Mutating a minibinder against a Bacillota chemotaxis protein

The target is a chemotaxis protein from Bacillota, or possibly one domain of it.

Target sequence: MTKEDQAFLDRITAYINKKSINSDPNQRATATTSQQIDKLKPIFMKIANEDGCEISDVLVRYMDLSSQAAAEKAAREQADTVDLGSLLKM

Starting binder sequence: GESLIEKIEEDARNGSFQGFIEAIEEALNDPSEEDLSLILIILQDYETEFYYLIILGKDKEEGKREIREELKEIRPLFRKVFKKILSQ

A model of the two together, with the target as the first chain:
């Protein structure tokens, strides 16, 4: 992931935290993805206007980078889980 | 709801990547709002799994290139879903 890609994600993450969007894990488990997108629409519109592109382009980029970040987190967590599993079997 | 997700995921496991793409495109012909949300979850999970395989150091550069080519086919589906959500 490039520095520009990370800055894009960090900007949206900061918006999420500032607006307390999806701060409750239980709400995240029950909310549909389309409902989450509606809550993020203002930051997506702002980025689309700044970049001179369609909101759908920003959304596609966001989903792609979010999937990449989730995979990176899962890879780190799998390594940690394997370490814990080895210790517990001892 | 659940049967739509299970059917699409089952097709992906049993069939080719092309079969998975075709199943998603068929589901998008007249989707409900719930269908759109479920399709987004499926596409995210699939794309996340592709990135996960790349990150785990699958040391075959050709395999990584194939996965990246498949990711390019997923993006138009995301765009189609988002356009339908935004038009609601």

All structures and binding effects here are predicted by computation, and none should be taken as an experimental result.

1. Q: The starting binder is the first reference. In its third helix, E47 hydrogen-bonds to target S67 and lies against the like-charged D64. In its fourth, R79 forms a salt bridge with target D57 and rests on V60. True or false: E to K at position 47 with R to S at position 79 strengthens predicted binding. A: False; predicted binding weakens. K47 pairs with target D64, but loses the S67 hydrogen bond, and binder R75 loses its own bridge to D64. S79 no longer reaches target D57. The new charge pair probably costs more than it brings.

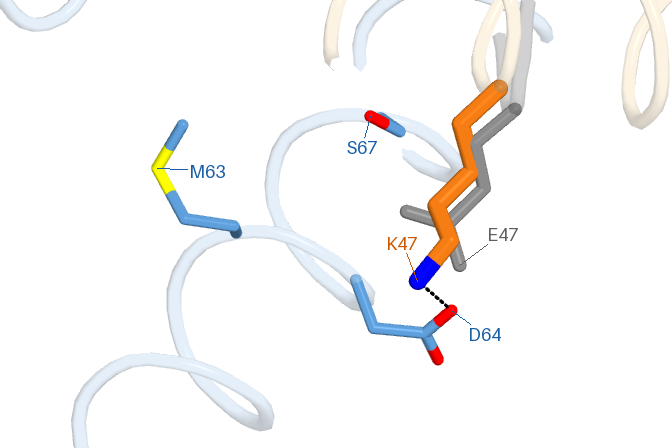
E to K at binder position 47 beside target M63, D64 and S67, with the old side chain gray, the new one orange and the target's residues blue. These views use one predicted model apiece and draw its polar contacts as dashes; a bond that most other predictions lack is treated as absent in the text.

2. Q: Binder I41 grazes target T33, and R79 bridges to target D57. Is predicted binding lower or higher after I to V at position 41 and R to N at position 79? A: Neither; it is essentially the same, so the reference stays. V41 remains marginal. N79 keeps the contact with target V60 and hydrogen-bonds to S56, which may offset the missing salt bridge.

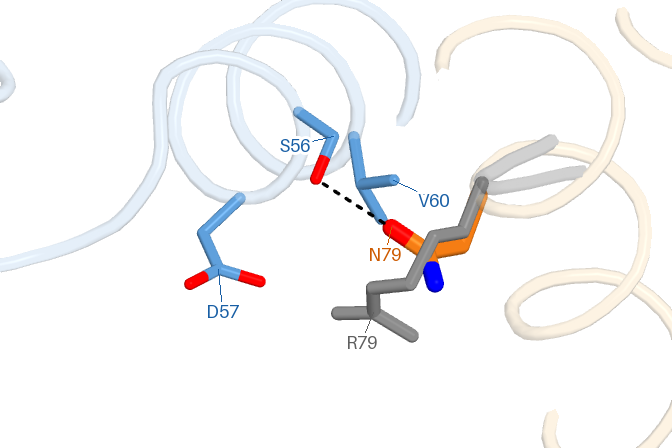
R to N at binder position 79, with target S56, D57 and V60.

3. Q: Binder E47 touches target D64 and S67, and R79 touches target D57 and V60. Is predicted binding diminished with E to K at position 47 and R to K at position 79? A: Yes, diminished. K79 bridges to both E54 and D57 of the target. K47 again pairs with target D64 while binder R75 loses that bridge, suggesting that the two positive side chains compete for one carboxylate.

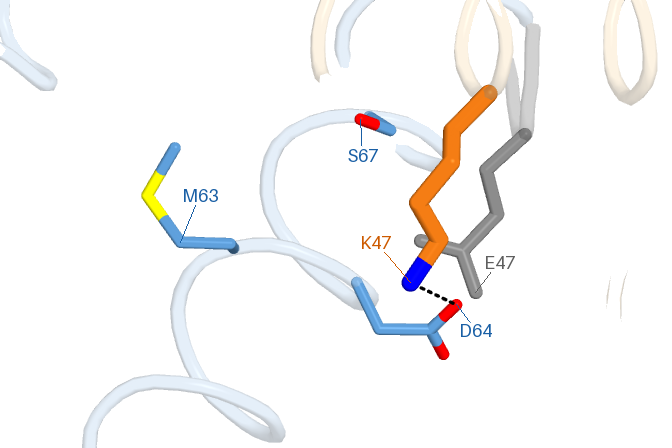
E to K at binder position 47, with target M63, D64 and S67.

4. Q: At opposite ends of the binder's third helix, E33 brushes target S34 and I55 rests on target A71 and E72. Is predicted binding lost with E to L at position 33 and I to V at position 55? A: No, it is preserved at about the same level, and the reference stays. L33 is still peripheral, while V55 shifts to target A75. These edges seem to tolerate some change.

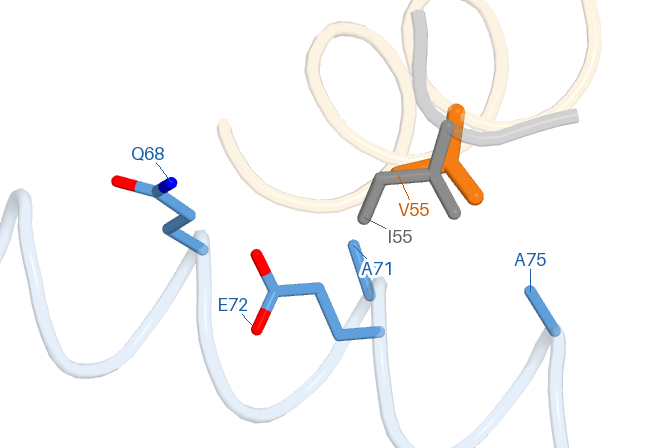
I to V at binder position 55, with target Q68, A71, E72 and A75.

5. Q: Binder L40 lies against target T33, and F82 sits among target I37, L59, V60 and M63. Could L to F at position 40 and F to D at position 82 boost predicted affinity? A: No, it likely falls sharply, and no reliable bound arrangement emerges. Burying a carboxylate among hydrophobic side chains should be costly, though the bulkier F40 may share the blame.

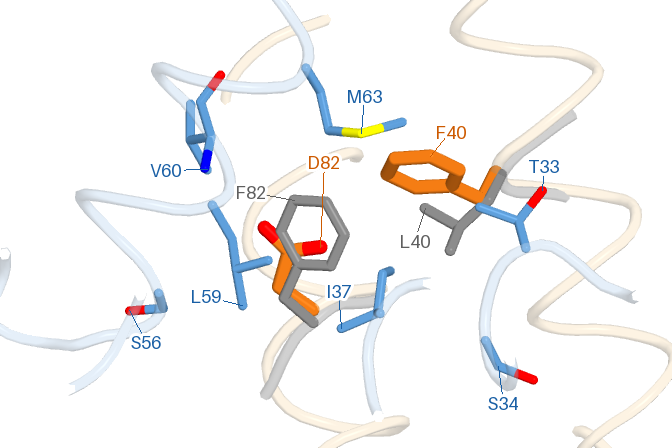
F to D at binder position 82 and L to F at position 40, overlaid on the reference pose, with target T33, S34, I37, L59, V60 and M63.

6. Q: Binder Y51 hydrogen-bonds to target D64 and lies along S67 and Q68, while F82 covers the target's hydrophobic patch. True or false: Y to K at position 51 with F to H at position 82 strengthens predicted binding. A: False; predicted binding gets much weaker. K51 gains a salt bridge to target D64, but H82 keeps only target L59 and M63. Polar contacts apparently cannot replace the lost hydrophobic cover.

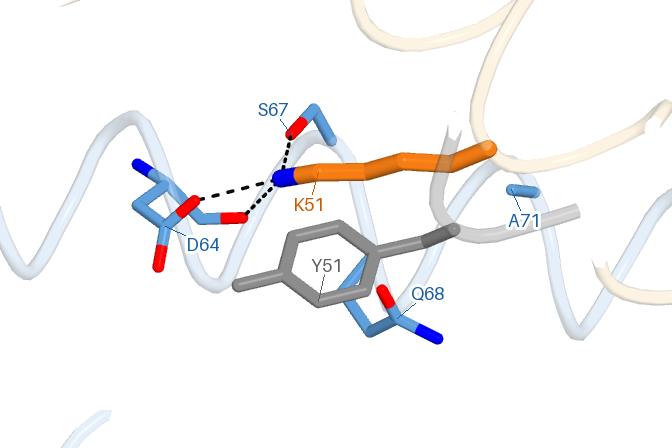
Y to K at binder position 51, with target D64, S67, Q68 and A71.

7. Q: Binder I54 has no lasting contact with the target, and R79 meets target D57 and V60. Is predicted binding lower or higher after I to L at position 54 and R to K at position 79? A: Higher, and this design becomes the reference. L54 stays off the target. K79 bridges to target E54 and D57 and rests on S56 and V60, while binder K83 also reaches target E54. The extra charge pairing may help, though L54 could contribute indirectly. K79 also appeared in design 3, which casts further suspicion on K47 there.

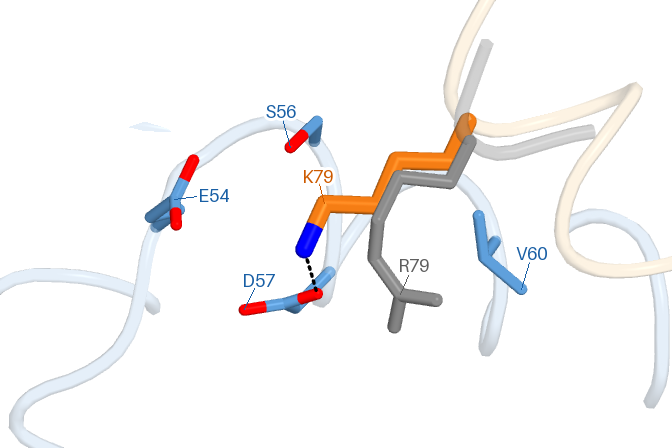
R to K at binder position 79, with target E54, S56, D57 and V60.

8. Q: Binder L40 now skims target T32, T33, S34 and I37, and K83 pairs with target E54. Is predicted binding diminished with L to D at position 40 and K to R at position 83? A: Yes, greatly, and the complex cannot be modelled with confidence. R83 conserves the charge, so the likelier cause is D40, a carboxylate in a place where it may be partly buried.

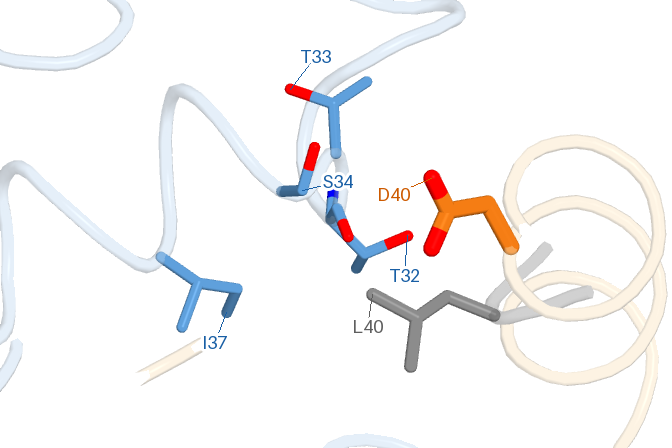
L to D at binder position 40, overlaid on the reference pose, with target T32, T33, S34 and I37.

9. Q: Binder E33 lightly touches target S34 and Q35. L86, near the binder's end, nestles against target K41, I55, S56 and L59. Is predicted binding lost with E to T at position 33 and L to I at position 86? A: Yes, it declines. T33 leaves the target, I86 only grazes leucine's partners, and binder I85 loses target S34. Looser packing at this end may be responsible.

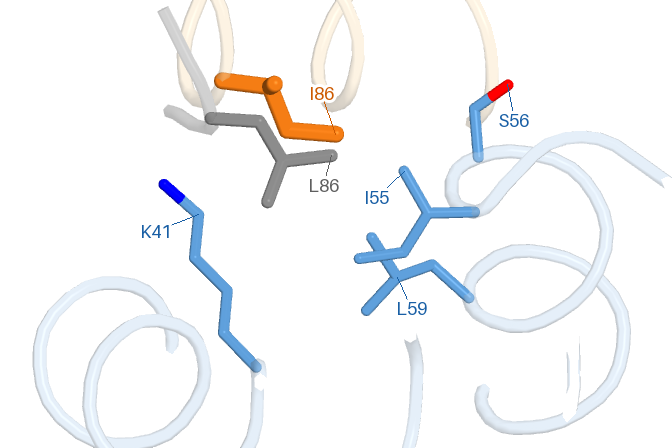
L to I at binder position 86, with target K41, I55, S56 and L59.

10. Q: Binder E47 touches target D64 and S67, and L86 touches target K41, I55, S56 and L59. Could E to D at position 47 and L to I at position 86 boost predicted affinity? A: No, it likely stays level, and the reference is kept. D47 retains the negative charge and the hydrogen bond to target S67. This time I86 settles against target I55, S56 and L59, so isoleucine need not loosen the fit.

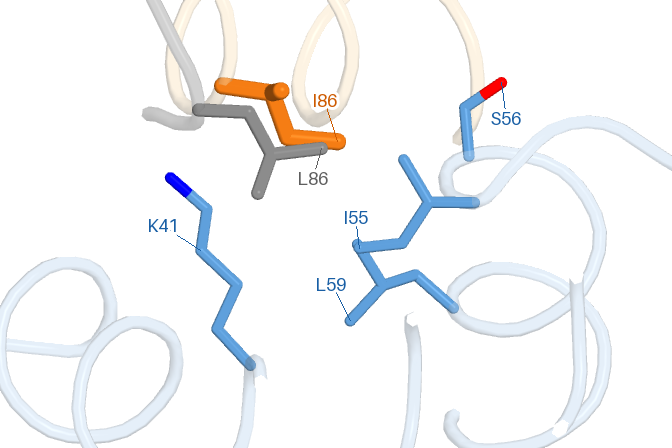
L to I at binder position 86, with target K41, I55, S56 and L59.

11. Q: Binder E47 lies by target D64 and S67, while F82 spans target I37, S56, L59, V60 and M63. True or false: E to R at position 47 with F to M at position 82 strengthens predicted binding. A: False; it is predicted to be far weaker. R47 bridges to target D64 but gives up the S67 hydrogen bond. M82 holds only target L59 and M63, as histidine did. Hydrophobicity without a broad ring may be insufficient, although either mutation could contribute.

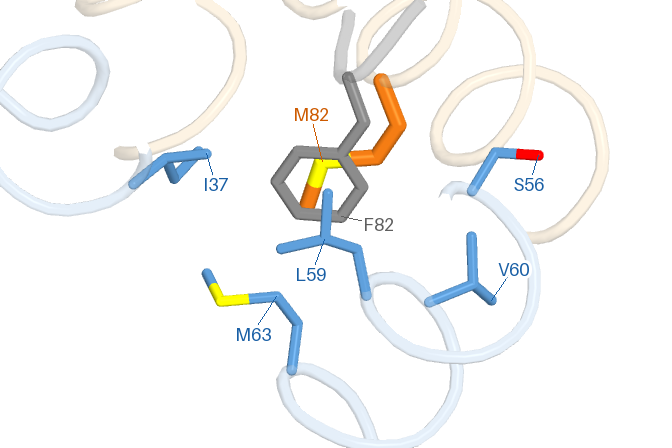
F to M at binder position 82, with target I37, S56, L59, V60 and M63.

12. Q: Binder E33 skims target S34 and Q35, and L86 rests on target K41, I55, S56 and L59. Is predicted binding lower or higher after E to W at position 33 and L to Y at position 86? A: Lower. W33 lies against target S34 and D38, and Y86 hydrogen-bonds to the backbone of target I37. Binder K83 loses its bridge to target E54, but the contacts do not clearly explain the decline.

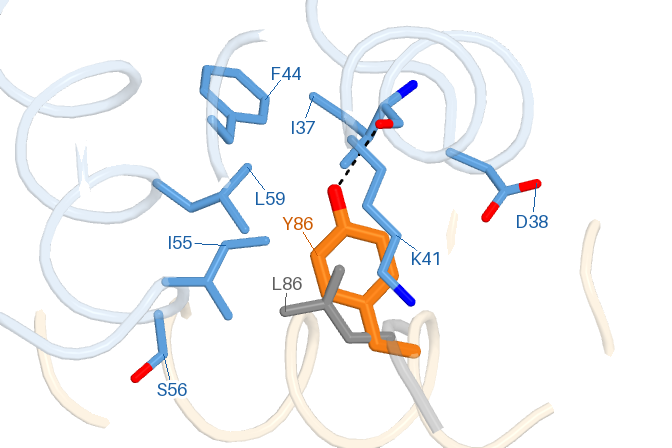
L to Y at binder position 86, with target I37, K41, I55, S56 and L59.

13. Q: Binder L40 skims the target around T33, and Q44, one helical turn along, rests on target M63. Is predicted binding diminished with L to H at position 40 and Q to Y at position 44? A: Yes, severely, with no dependable placement of the binder. Two rings may crowd this face of the helix. Position 40 has again changed in a design with a large loss, though never alone.

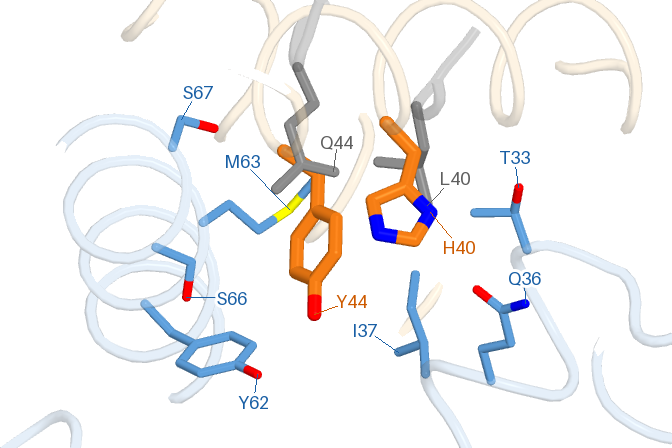
Q to Y at binder position 44 and L to H at position 40, overlaid on the reference pose, with target T33, I37, M63 and S67.

14. Q: Binder E33 brushes target S34 and Q35, and R75 forms a salt bridge with target D64. Is predicted binding lost with E to Y at position 33 and R to Q at position 75? A: Yes, it declines. Y33 hardly meets the target. Q75 touches target V60 and hydrogen-bonds to D64, but a neutral amide probably serves that carboxylate less well than arginine.

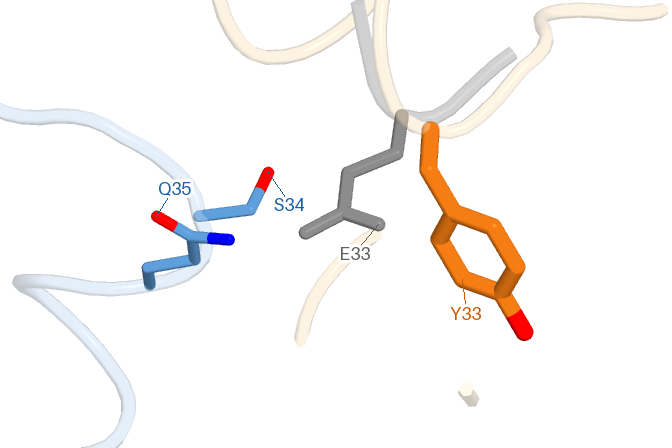
E to Y at binder position 33, with target S34 and Q35.

15. Q: Binder Y51 lies along target D64, S67 and Q68, and F82 covers the patch around target L59. Could Y to H at position 51 and F to Y at position 82 boost predicted affinity? A: No, it likely drops. H51 keeps the hydrogen bond to target D64 but packs less against it, and Y82 retains all four hydrophobic partners. That coverage may explain why the loss is milder than with other replacements at 82, while the hydroxyl or the smaller H51 may account for the remaining cost.

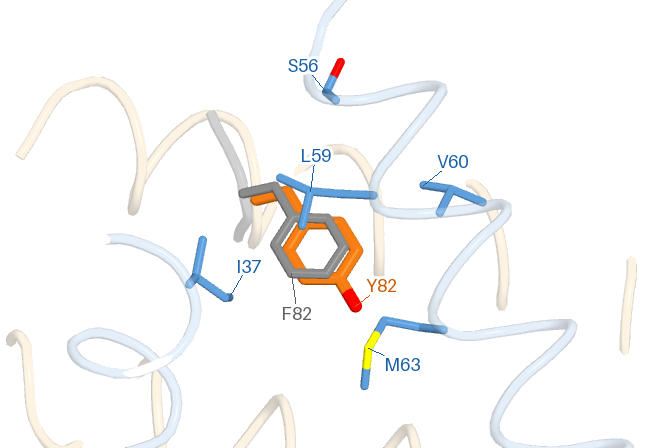
F to Y at binder position 82, with target I37, S56, L59, V60 and M63.

16. Q: In the binder's fourth helix, F78 rests on target M63 and K83 pairs with target E54. True or false: F to M at position 78 with K to D at position 83 strengthens predicted binding. A: True; predicted binding improves, and this design becomes the reference. M78 keeps target M63. D83 sits near the like-charged target E54, but both it and binder K79 hydrogen-bond to target S56, and binder R75 now packs against target D64. These bonds or a better fit of flexible methionine may outweigh the repulsion; the two mutations cannot be separated.

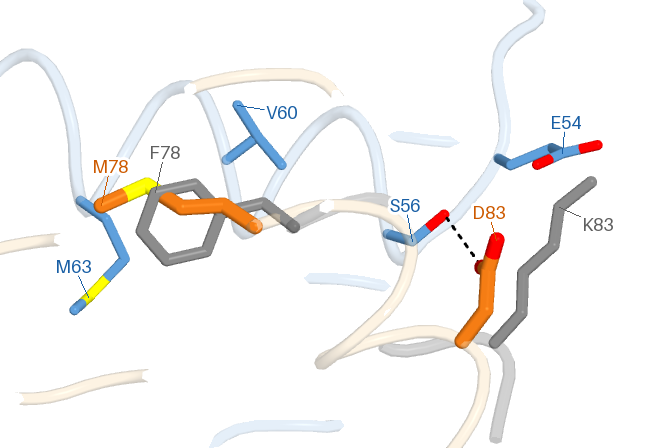
K to D at binder position 83 and F to M at position 78, with target E54, S56, V60 and M63.

17. Q: K7, in the binder's first helix, makes no steady contact with the target, and L86 now rests on target I55 and S56. Is predicted binding lower or higher after K to R at position 7 and L to Y at position 86? A: Lower. R7 stays clear of the target. Y86 touches target I37, K41, I55 and L59, while binder R75 packs less on target D64. Tyrosine is the likelier cause, perhaps because its bulk shifts the helix.

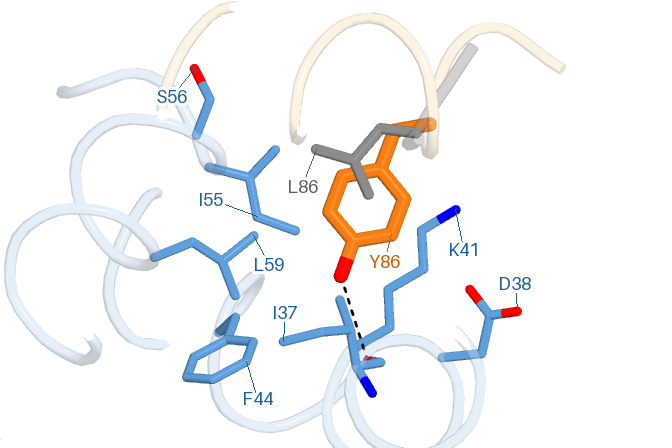
L to Y at binder position 86, with target I37, K41, I55, S56 and L59.

18. Q: Binder I85 lies against target S34 and I37, and L86 against target I55 and S56. Is predicted binding diminished with I to L at position 85 and L to Y at position 86? A: Yes, diminished. L85 loses steady contact, and Y86 moves onto target I37, K41 and L59. Every design with Y86 has fared worse, suggesting that its wider reach is a poorer fit.

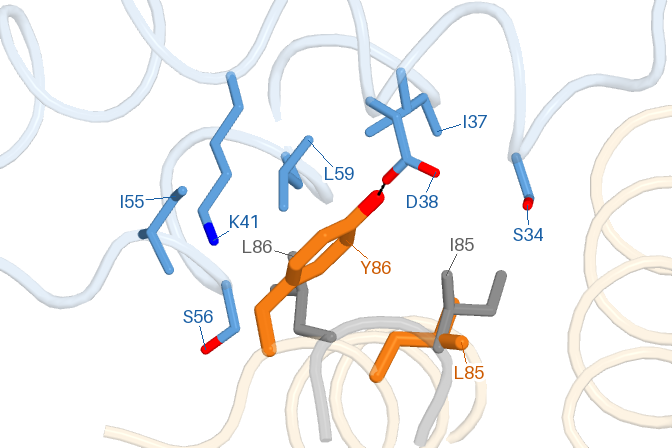
L to Y at binder position 86 and I to L at position 85, with target S34, I37, K41, I55, S56 and L59.

Design 16 is the best overall and is predicted to bind better than the start, with a confidently modelled interface. It carries I to L at position 54, F to M at position 78, R to K at position 79 and K to D at position 83.

Final binder sequence: GESLIEKIEEDARNGSFQGFIEAIEEALNDPSEEDLSLILIILQDYETEFYYLLILGKDKEEGKREIREELKEIRPLMKKVFDKILSQ

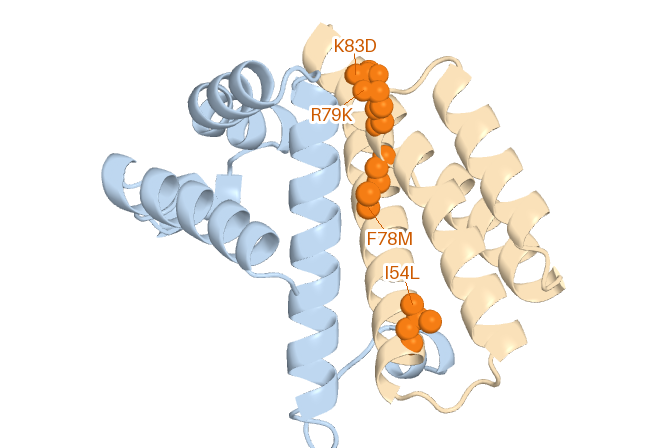
The whole final complex, with the target pale blue, the binder pale orange and the side chains that differ from the start as orange spheres.

The predictions favor a binder whose third and fourth helices carry the interface. They favor phenylalanine at binder position 82 over target I37, L59, V60 and M63, supported by methionine at 78, isoleucine at 85 and an aliphatic residue such as leucine at 86. Target D64 appears best served by binder R75 and Y51, with an acidic residue at 47 bonding to target S67. Lysine at binder position 79 suits target E54 and D57, and aspartate at 83 can bond to target S56.

Because mutations came in pairs, the cautions are inferences. The predictions argue against replacing binder L40 or F82, removing the charge at 75, putting a positive charge at 47 or placing tyrosine at 86, even where the change adds a salt bridge or more contact.